# Substitutions in a minibinder against a thioesterase

The target is a thioesterase: MAKNNAGLVKDMIDNTTNFEDDLELLDDTSLDSANFLNDNLKTHLKIKSTLVGNLVAMAKNTSKVVLQTTHDMSVDEFGLIHSGFLFGSAEYAAVAAVNEPNVVVIGCRSKFFAPAKVGDLITFEAKGRFEDARKREIKVIGMINEIKVFEGLFQAVLLEKHILQTKIDELQASFNPKDLA

The starting design is a 75-residue minibinder: GYRFKGDKLEVYFDGKKVAEFDAQRTASVTPPKPDESANAVLYKDGDDWKVALNLTDKKTGRNRNLVETVKKEAQ

Modelled complex:
Amino acid sequence: MAKNNAGLVKDMIDNTTNFEDDLELLDDTSLDSANFLNDNLKTHLKIKSTLVGNLVAMAKNTSKVVLQTTHDMSVDEFGLIHSGFLFGSAEYAAVAAVNEPNVVVIGCRSKFFAPAKVGDLITFEAKGRFEDARKREIKVIGMINEIKVFEGLFQAVLLEKHILQTKIDELQASFNPKDLA
Amino acid sequence: GYRFKGDKLEVYFDGKKVAEFDAQRTASVTPPKPDESANAVLYKDGDDWKVALNLTDKKTGRNRNLVETVKKEAQ
């Protein structure tokens, strides 16, 4: 059951009084909070936010992505969102939480708990759970309001160079932890 | 939607302005430019409503993210 985000924002805006005084107090704080994310992201610099959502928070081993679903993501006349968009946004949150230039997701165990429909806003929060020299494990939870719709446990590796510039035998050694190179 | 007005990028939802991004308030980060395209999303964070703004350089395709708290109006 999803709420209408436009209606909620309208109610907030319509009910404000003495906004001018509050606005002066908010300016410096809001600008400082709004400006830190992009200067620190080291990977996925050309990702499309209209497909996988907007990165809204990032710190060591954590991140938050918000996905506004659109009709282009729908699979039918009912407005059911293709689950691949949930996975795509969750993976973006996972790699942002790691934030290494050559991070590559090599596996995921995922579950989908409820459908999403056109117009839903989905929040993905990522938290790193395990880290060693070359391996990372990240848990991502996707929520629509208070309803969990997605959970994923991502496994990622840190390569020394871009995956498309890495030879096949080097890749397979990196993807198999028992044979660590 | 969004529009540029002078040195500001203004963001609108349901015909009402909900956020501004300007050069003075973003001096520590490159302010929005007219040669960028924008994708704005409203979301709630705790008790605050916020606007997430993704700016994409039209020539390179590289993008960056800004967040602003929704400003209250007197009406």

All structures and binding effects here are model predictions, and experiments might show something different.

## K16H

Q: Binder K16 only grazes target I13 and D14. What does a histidine do here?

A: Predicted binding is essentially unchanged, so the starting design remains the parent, the best design so far. H16 finds no steady partner, and the binder shifts, trading contacts elsewhere. The lysine probably contributes little in this pose.

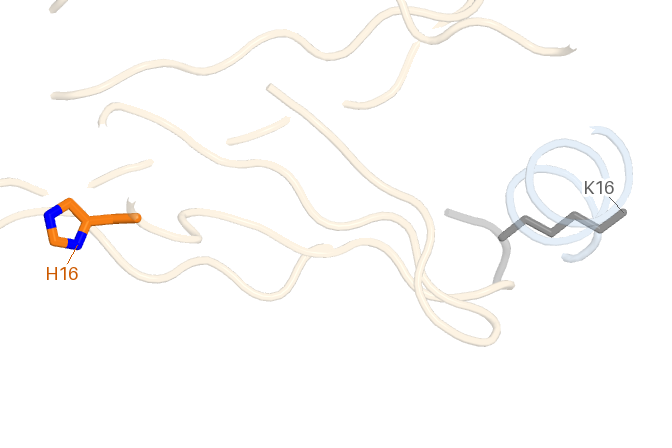
K16H, with the old binder laid onto the new pose, in close-up colours of gray for the old side chain, orange for the new and blue for target residues, though none is near enough to draw here. Each close-up shows one of several predicted models, with close polar atoms joined by dashes; only those that persist from model to model count as bonds in the text.

## N63Q

Q: Binder loop residue N63 pairs backbone to backbone with target L45, and its side chain hydrogen-bonds to the backbone of L45 and I47. How does a longer amide fare?

A: The step leaves predicted binding about the same and is not kept. Q63 loses the L45 bonds but still bonds to the I47 backbone and packs against that residue, which may compensate.

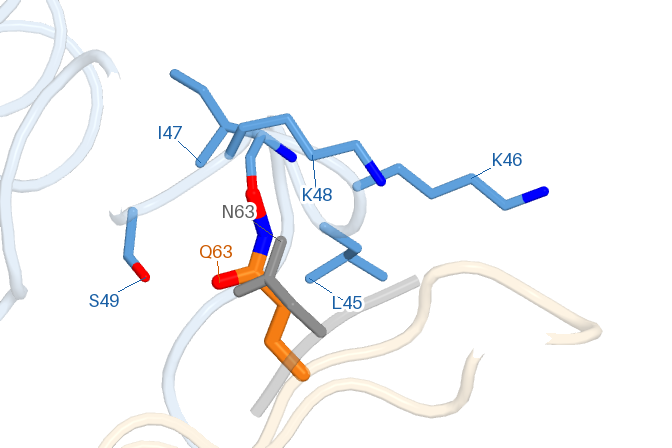
N63Q beside target L45, K46 and I47.

## R25G and N65T

Q: Binder R25 lies against target L31 and forms a salt bridge with D27, while binder N65 touches L55 and makes a backbone hydrogen bond with N38. What if they become glycine and threonine?

A: Predicted binding is about unchanged, and the parent stays. G25 merely brushes target N5, A6 and V9, while T65 bonds to N38 and pairs with the L37 backbone. A loss and a gain may cancel, or neither may matter much.

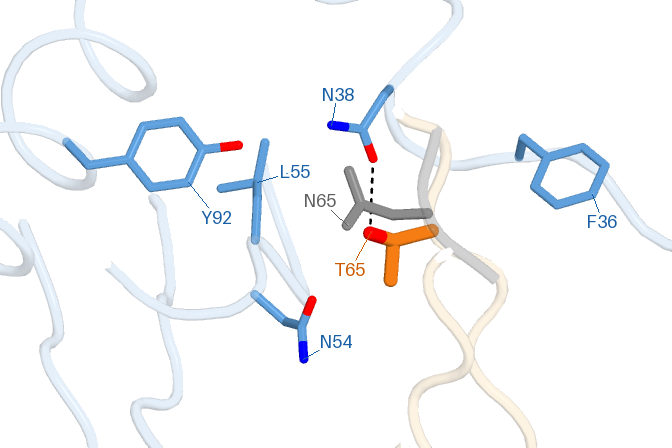
N65T among target F36, N38, N54 and L55.

## D14Q and K33S

Q: Neither D14 nor K33, both in binder loops, has a steady target contact. What comes of making both neutral and polar?

A: This design is expected to be a stronger binder and becomes the parent. Q14 grazes target D28, and S33 has no steady partner. In the shifted pose, binder F4 meets target I13 and F19, and binder F13 meets F36. Removing a negative charge near D28 may help, but the step cannot separate the substitutions.

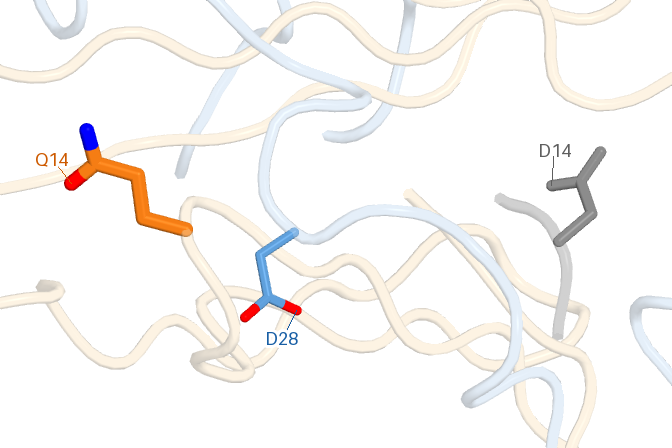
D14Q near target D28, with the old binder laid onto the new pose.

## G15N and K71L

Q: In the binder's loops, G15 lightly touches target D28 and K71 has no steady partner. How do asparagine and leucine compare?

A: Predicted binding is reduced, so both are dropped. Their own contacts are as before, but binder F4 loses target F19 and binder W49 loses M12. That lost packing may be the cost, though neither substitution can be singled out.

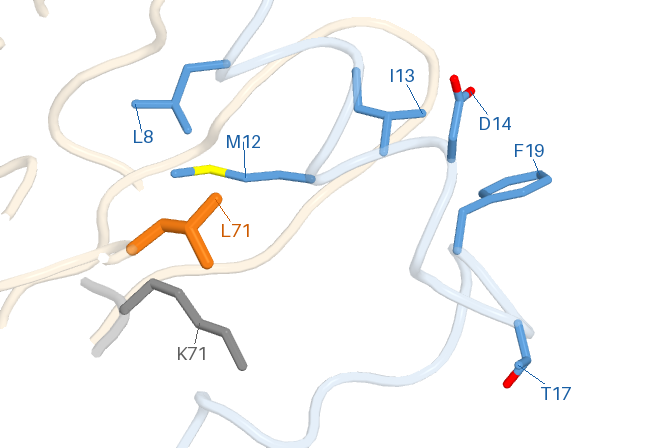
K71L with target M12, I13, T17 and F19.

## Y43W

Q: Binder Y43 sits on a strand against target V56, V66 and L121. What does a larger ring do on this hydrophobic patch?

A: The variant is expected to be a weaker binder and is set aside. W43 reaches the same residues, but the pose moves, parting binder V41 from target Q68 and binder A52 from target N54. The extra bulk seems to disturb its neighbours without finding new partners.

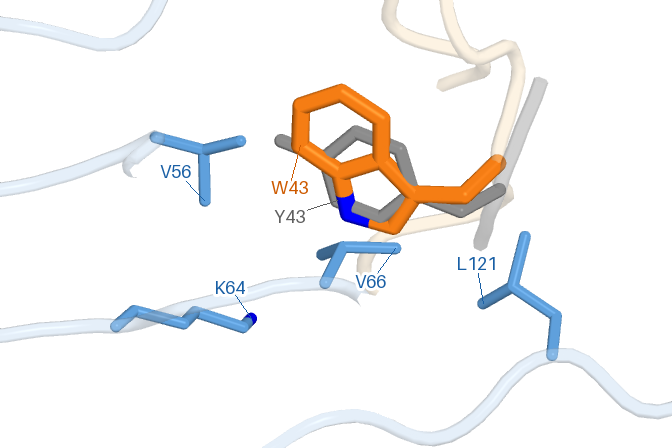
Y43W against target V56, V66 and L121.

## E36L

Q: Binder E36, on the same strand, makes no steady target contact. What happens with leucine in its place?

A: Predicted binding is improved, and E36L joins the parent. L36 has no steady partner either, but the binder resettles, bringing its V67 against target L37 while giving up some other contacts. The benefit looks indirect, perhaps from removing a negative charge opposite an acidic target.

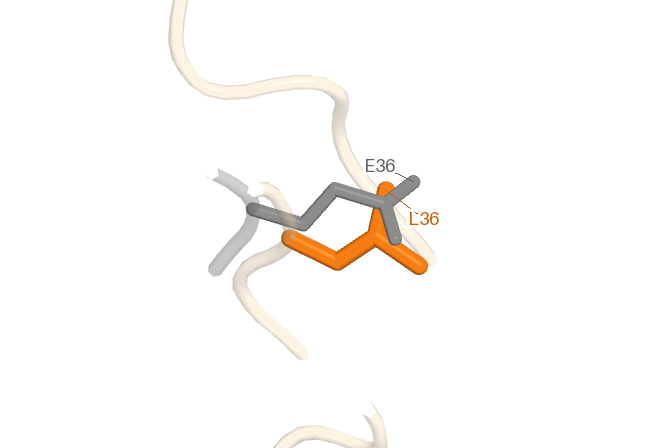
E36L, with no target residue near enough to draw.

## N63D

Q: In this parent, binder N63 keeps its bonds to target L45 and I47 and also makes a backbone hydrogen bond with N38. What about aspartate, which has nearly the same shape?

A: Predicted binding is greatly reduced, and N63 stays. D63 keeps the bonds made through its own backbone, but the side-chain bonds to L45 and I47 vanish, and binder V67 leaves target L37. An amide can donate hydrogen bonds to backbone carbonyls and a carboxylate cannot, which likely explains the drop.

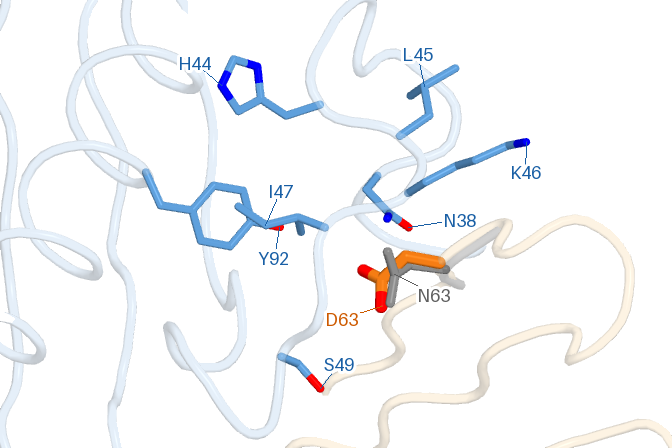
N63D with target N38, L45, K46 and I47.

## T69E

Q: Binder T69 is a strand residue with no steady target contact. Does a negative charge matter here?

A: Predicted binding is roughly unchanged, and the parent is retained. The pose shifts, but E69 also stays clear of the target, presumably why the charge is tolerated.

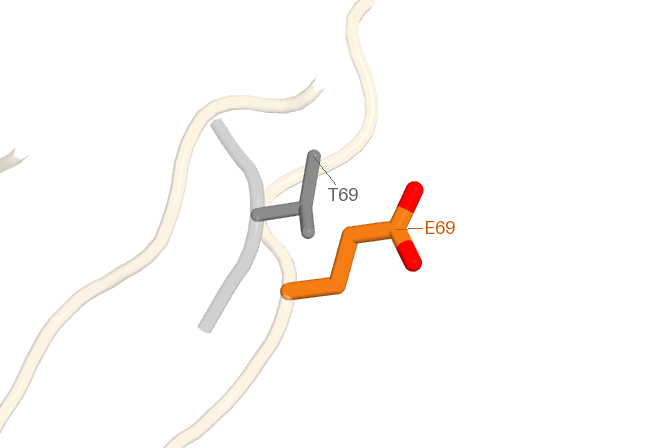
T69E, with no target residue within drawing range.

## Y12F

Q: Binder Y12 just brushes target L26. What follows from removing its hydroxyl?

A: The step makes little difference to predicted binding and is not carried forward. F12 lacks any steady contact, suggesting that the touch on L26 is dispensable.

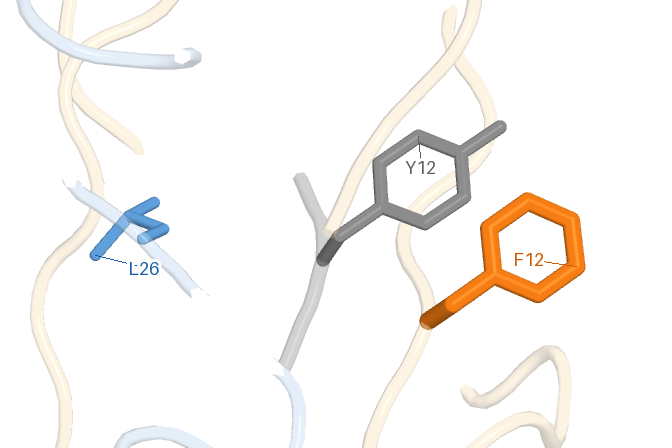
Y12F near target L26.

## R64E

Q: Binder R64 rests against target F36. What does reversing its charge do?

A: A weaker binder is expected, so arginine stays. E64 still lies on F36, but its carboxylate is close to target D39, and binder V67 loses target L37. Repulsion between like charges plausibly contributes.

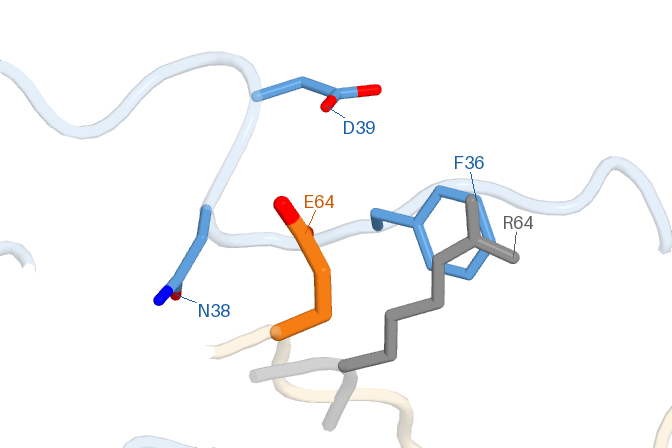
R64E with target F36, N38 and D39.

## F13Y

Q: Binder F13 also leans on target F36. What does an added hydroxyl change?

A: Predicted binding stays about level, and F13 is retained. Y13 holds the same contact, so either ring seems to serve. A new salt bridge from binder R3 to target E24 brings no clear benefit.

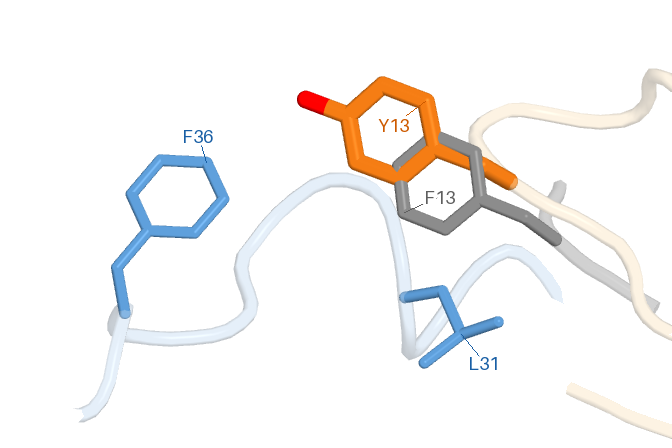
F13Y beside target L31 and F36.

## G6N and R64S

Q: Binder G6 grazes target V9 and I13, and binder R64 lies on F36. What happens with asparagine and serine, respectively?

A: Predicted binding is reduced, and neither is kept. N6 has no steady contact, and S64 only skims target N38. Binder F13 also loses target F36, and binder N65 stops packing against L37 and N38. Uncovering F36 is a plausible cause, but G6N may share the responsibility.

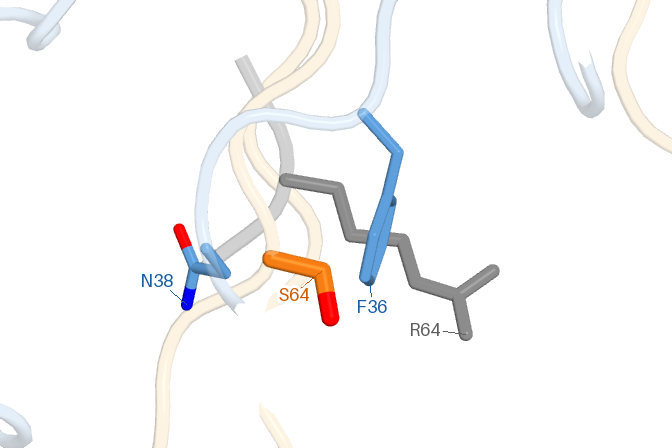
R64S near target F36 and N38.

## E73D

Q: Binder E73, near the end of the chain, lightly touches target T16. What if it is shortened to aspartate?

A: With predicted binding essentially unchanged, the parent stands. D73 keeps the charge and loses the faint contact, which apparently matters little.

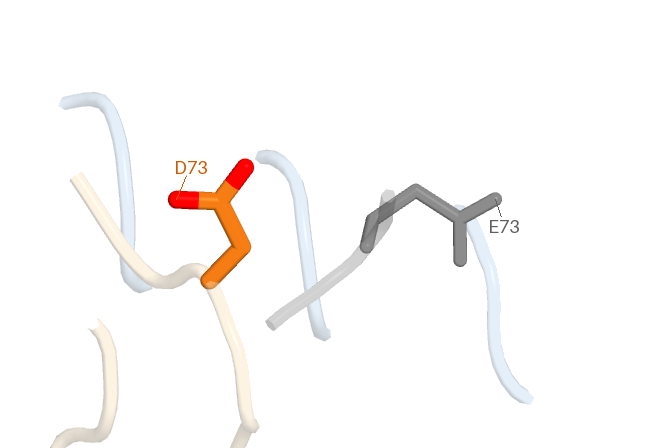
E73D, with the old binder laid onto the new pose and no target residue near enough to draw.

## N54R

Q: Binder N54, on a strand, sits against target S49 and hydrogen-bonds to it. How does arginine do there?

A: This design is expected to be a much weaker binder and is discarded. R54 keeps the S49 contacts, but the pose shifts: binder N39 loses its bond to S49, binder R62 leaves target L45, and binder V67 leaves L37. The long, charged side chain probably fits poorly in this close polar network.

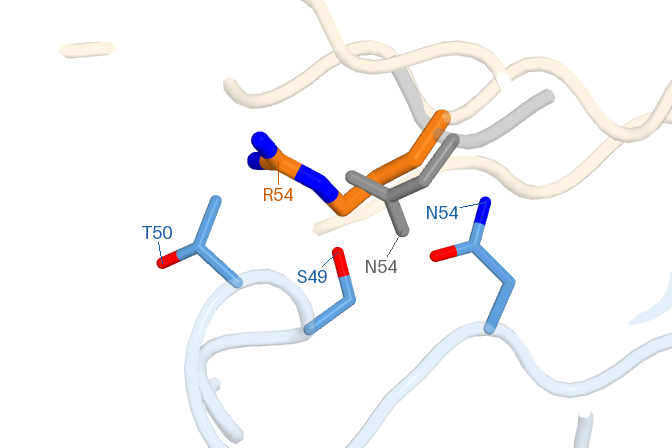
N54R beside target S49, T50 and N54.

## N63E

Q: Binder N63 still bonds with target N38, L45 and I47. What does glutamate, longer than aspartate, do here?

A: Predicted binding is sharply reduced, so the parent is kept. E63 lies along target I47, K48 and S49 and bonds to the S49 backbone, but the hydrogen bonds to L45 and I47 are gone. Similarly sized glutamine was tolerated, albeit in an earlier parent, while both acids fare badly. This suggests that the site needs a neutral hydrogen-bond donor more than an exact length.

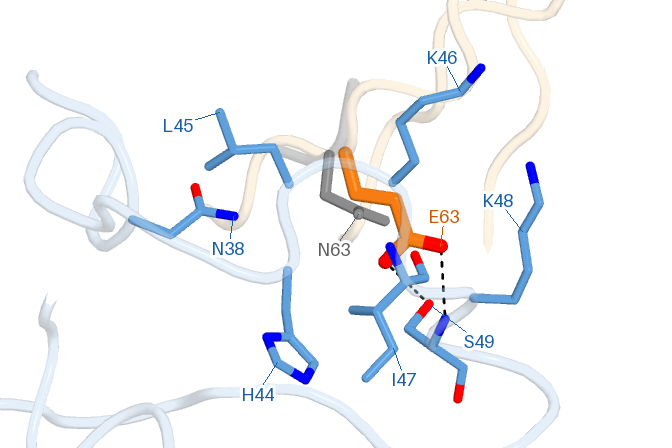
N63E along target L45, I47, K48 and S49.

## D57P

Q: Binder D57 is a strand residue with no steady target contact. What does proline do in its place?

A: Predicted binding is improved, and the substitution is kept. P57 nestles against target D28 and L31, and the shifted pose brings binder F13 onto L31 too. A compact nonpolar ring likely suits this spot better than an acid near D28, and it may also stiffen the backbone.

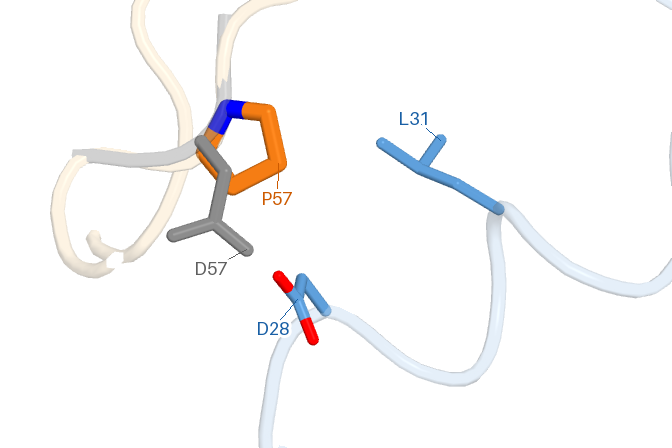
D57P against target D28 and L31.

## What the target wants

The best design carries D14Q, K33S, E36L and D57P: GYRFKGDKLEVYFQGKKVAEFDAQRTASVTPPSPDLSANAVLYKDGDDWKVALNLTPKKTGRNRNLVETVKKEAQ

It is expected to be a much stronger binder than the start, and its interface is modelled with confidence.

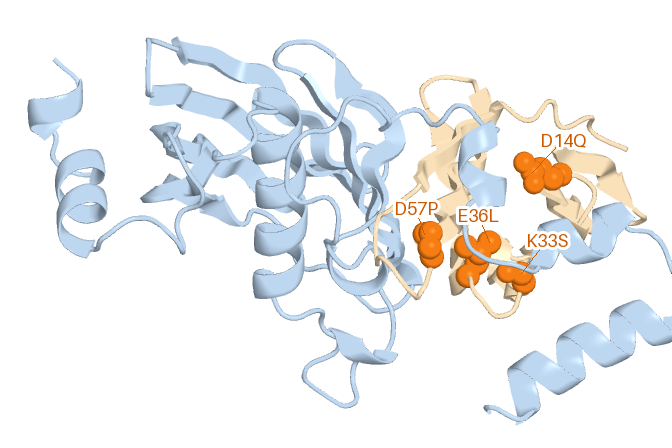
The whole final complex, with the target pale blue, the binder pale orange and side chains that differ from the start as orange spheres.

The predictions favor nonpolar cover for target L31 and F36, supplied in the final model by binder F13, L36, P57 and L66. Position 13 accepts phenylalanine or tyrosine. The long, positive R64 covers both residues and forms a salt bridge with target D32. Binder V41, Y43 and V67 occupy the surface formed by target L37, V56, V66 and L121, with tyrosine preferred to tryptophan at 43.

On the polar side, the predictions favor an amide at binder 63 for the backbone of target L45 and I47, and the compact N39 and N54 beside target S49. Binder N65 pairs with the L37 backbone, and binder K16 and D45 form salt bridges with target E24 and K64.

The substitutions to avoid are acids at binder 63 or 64 and extra bulk at 43 or 54. Every retained step removes an acidic residue that had no steady contact, so spare negative charge also appears unfavorable, although the neutral result for T69E suggests that its location matters.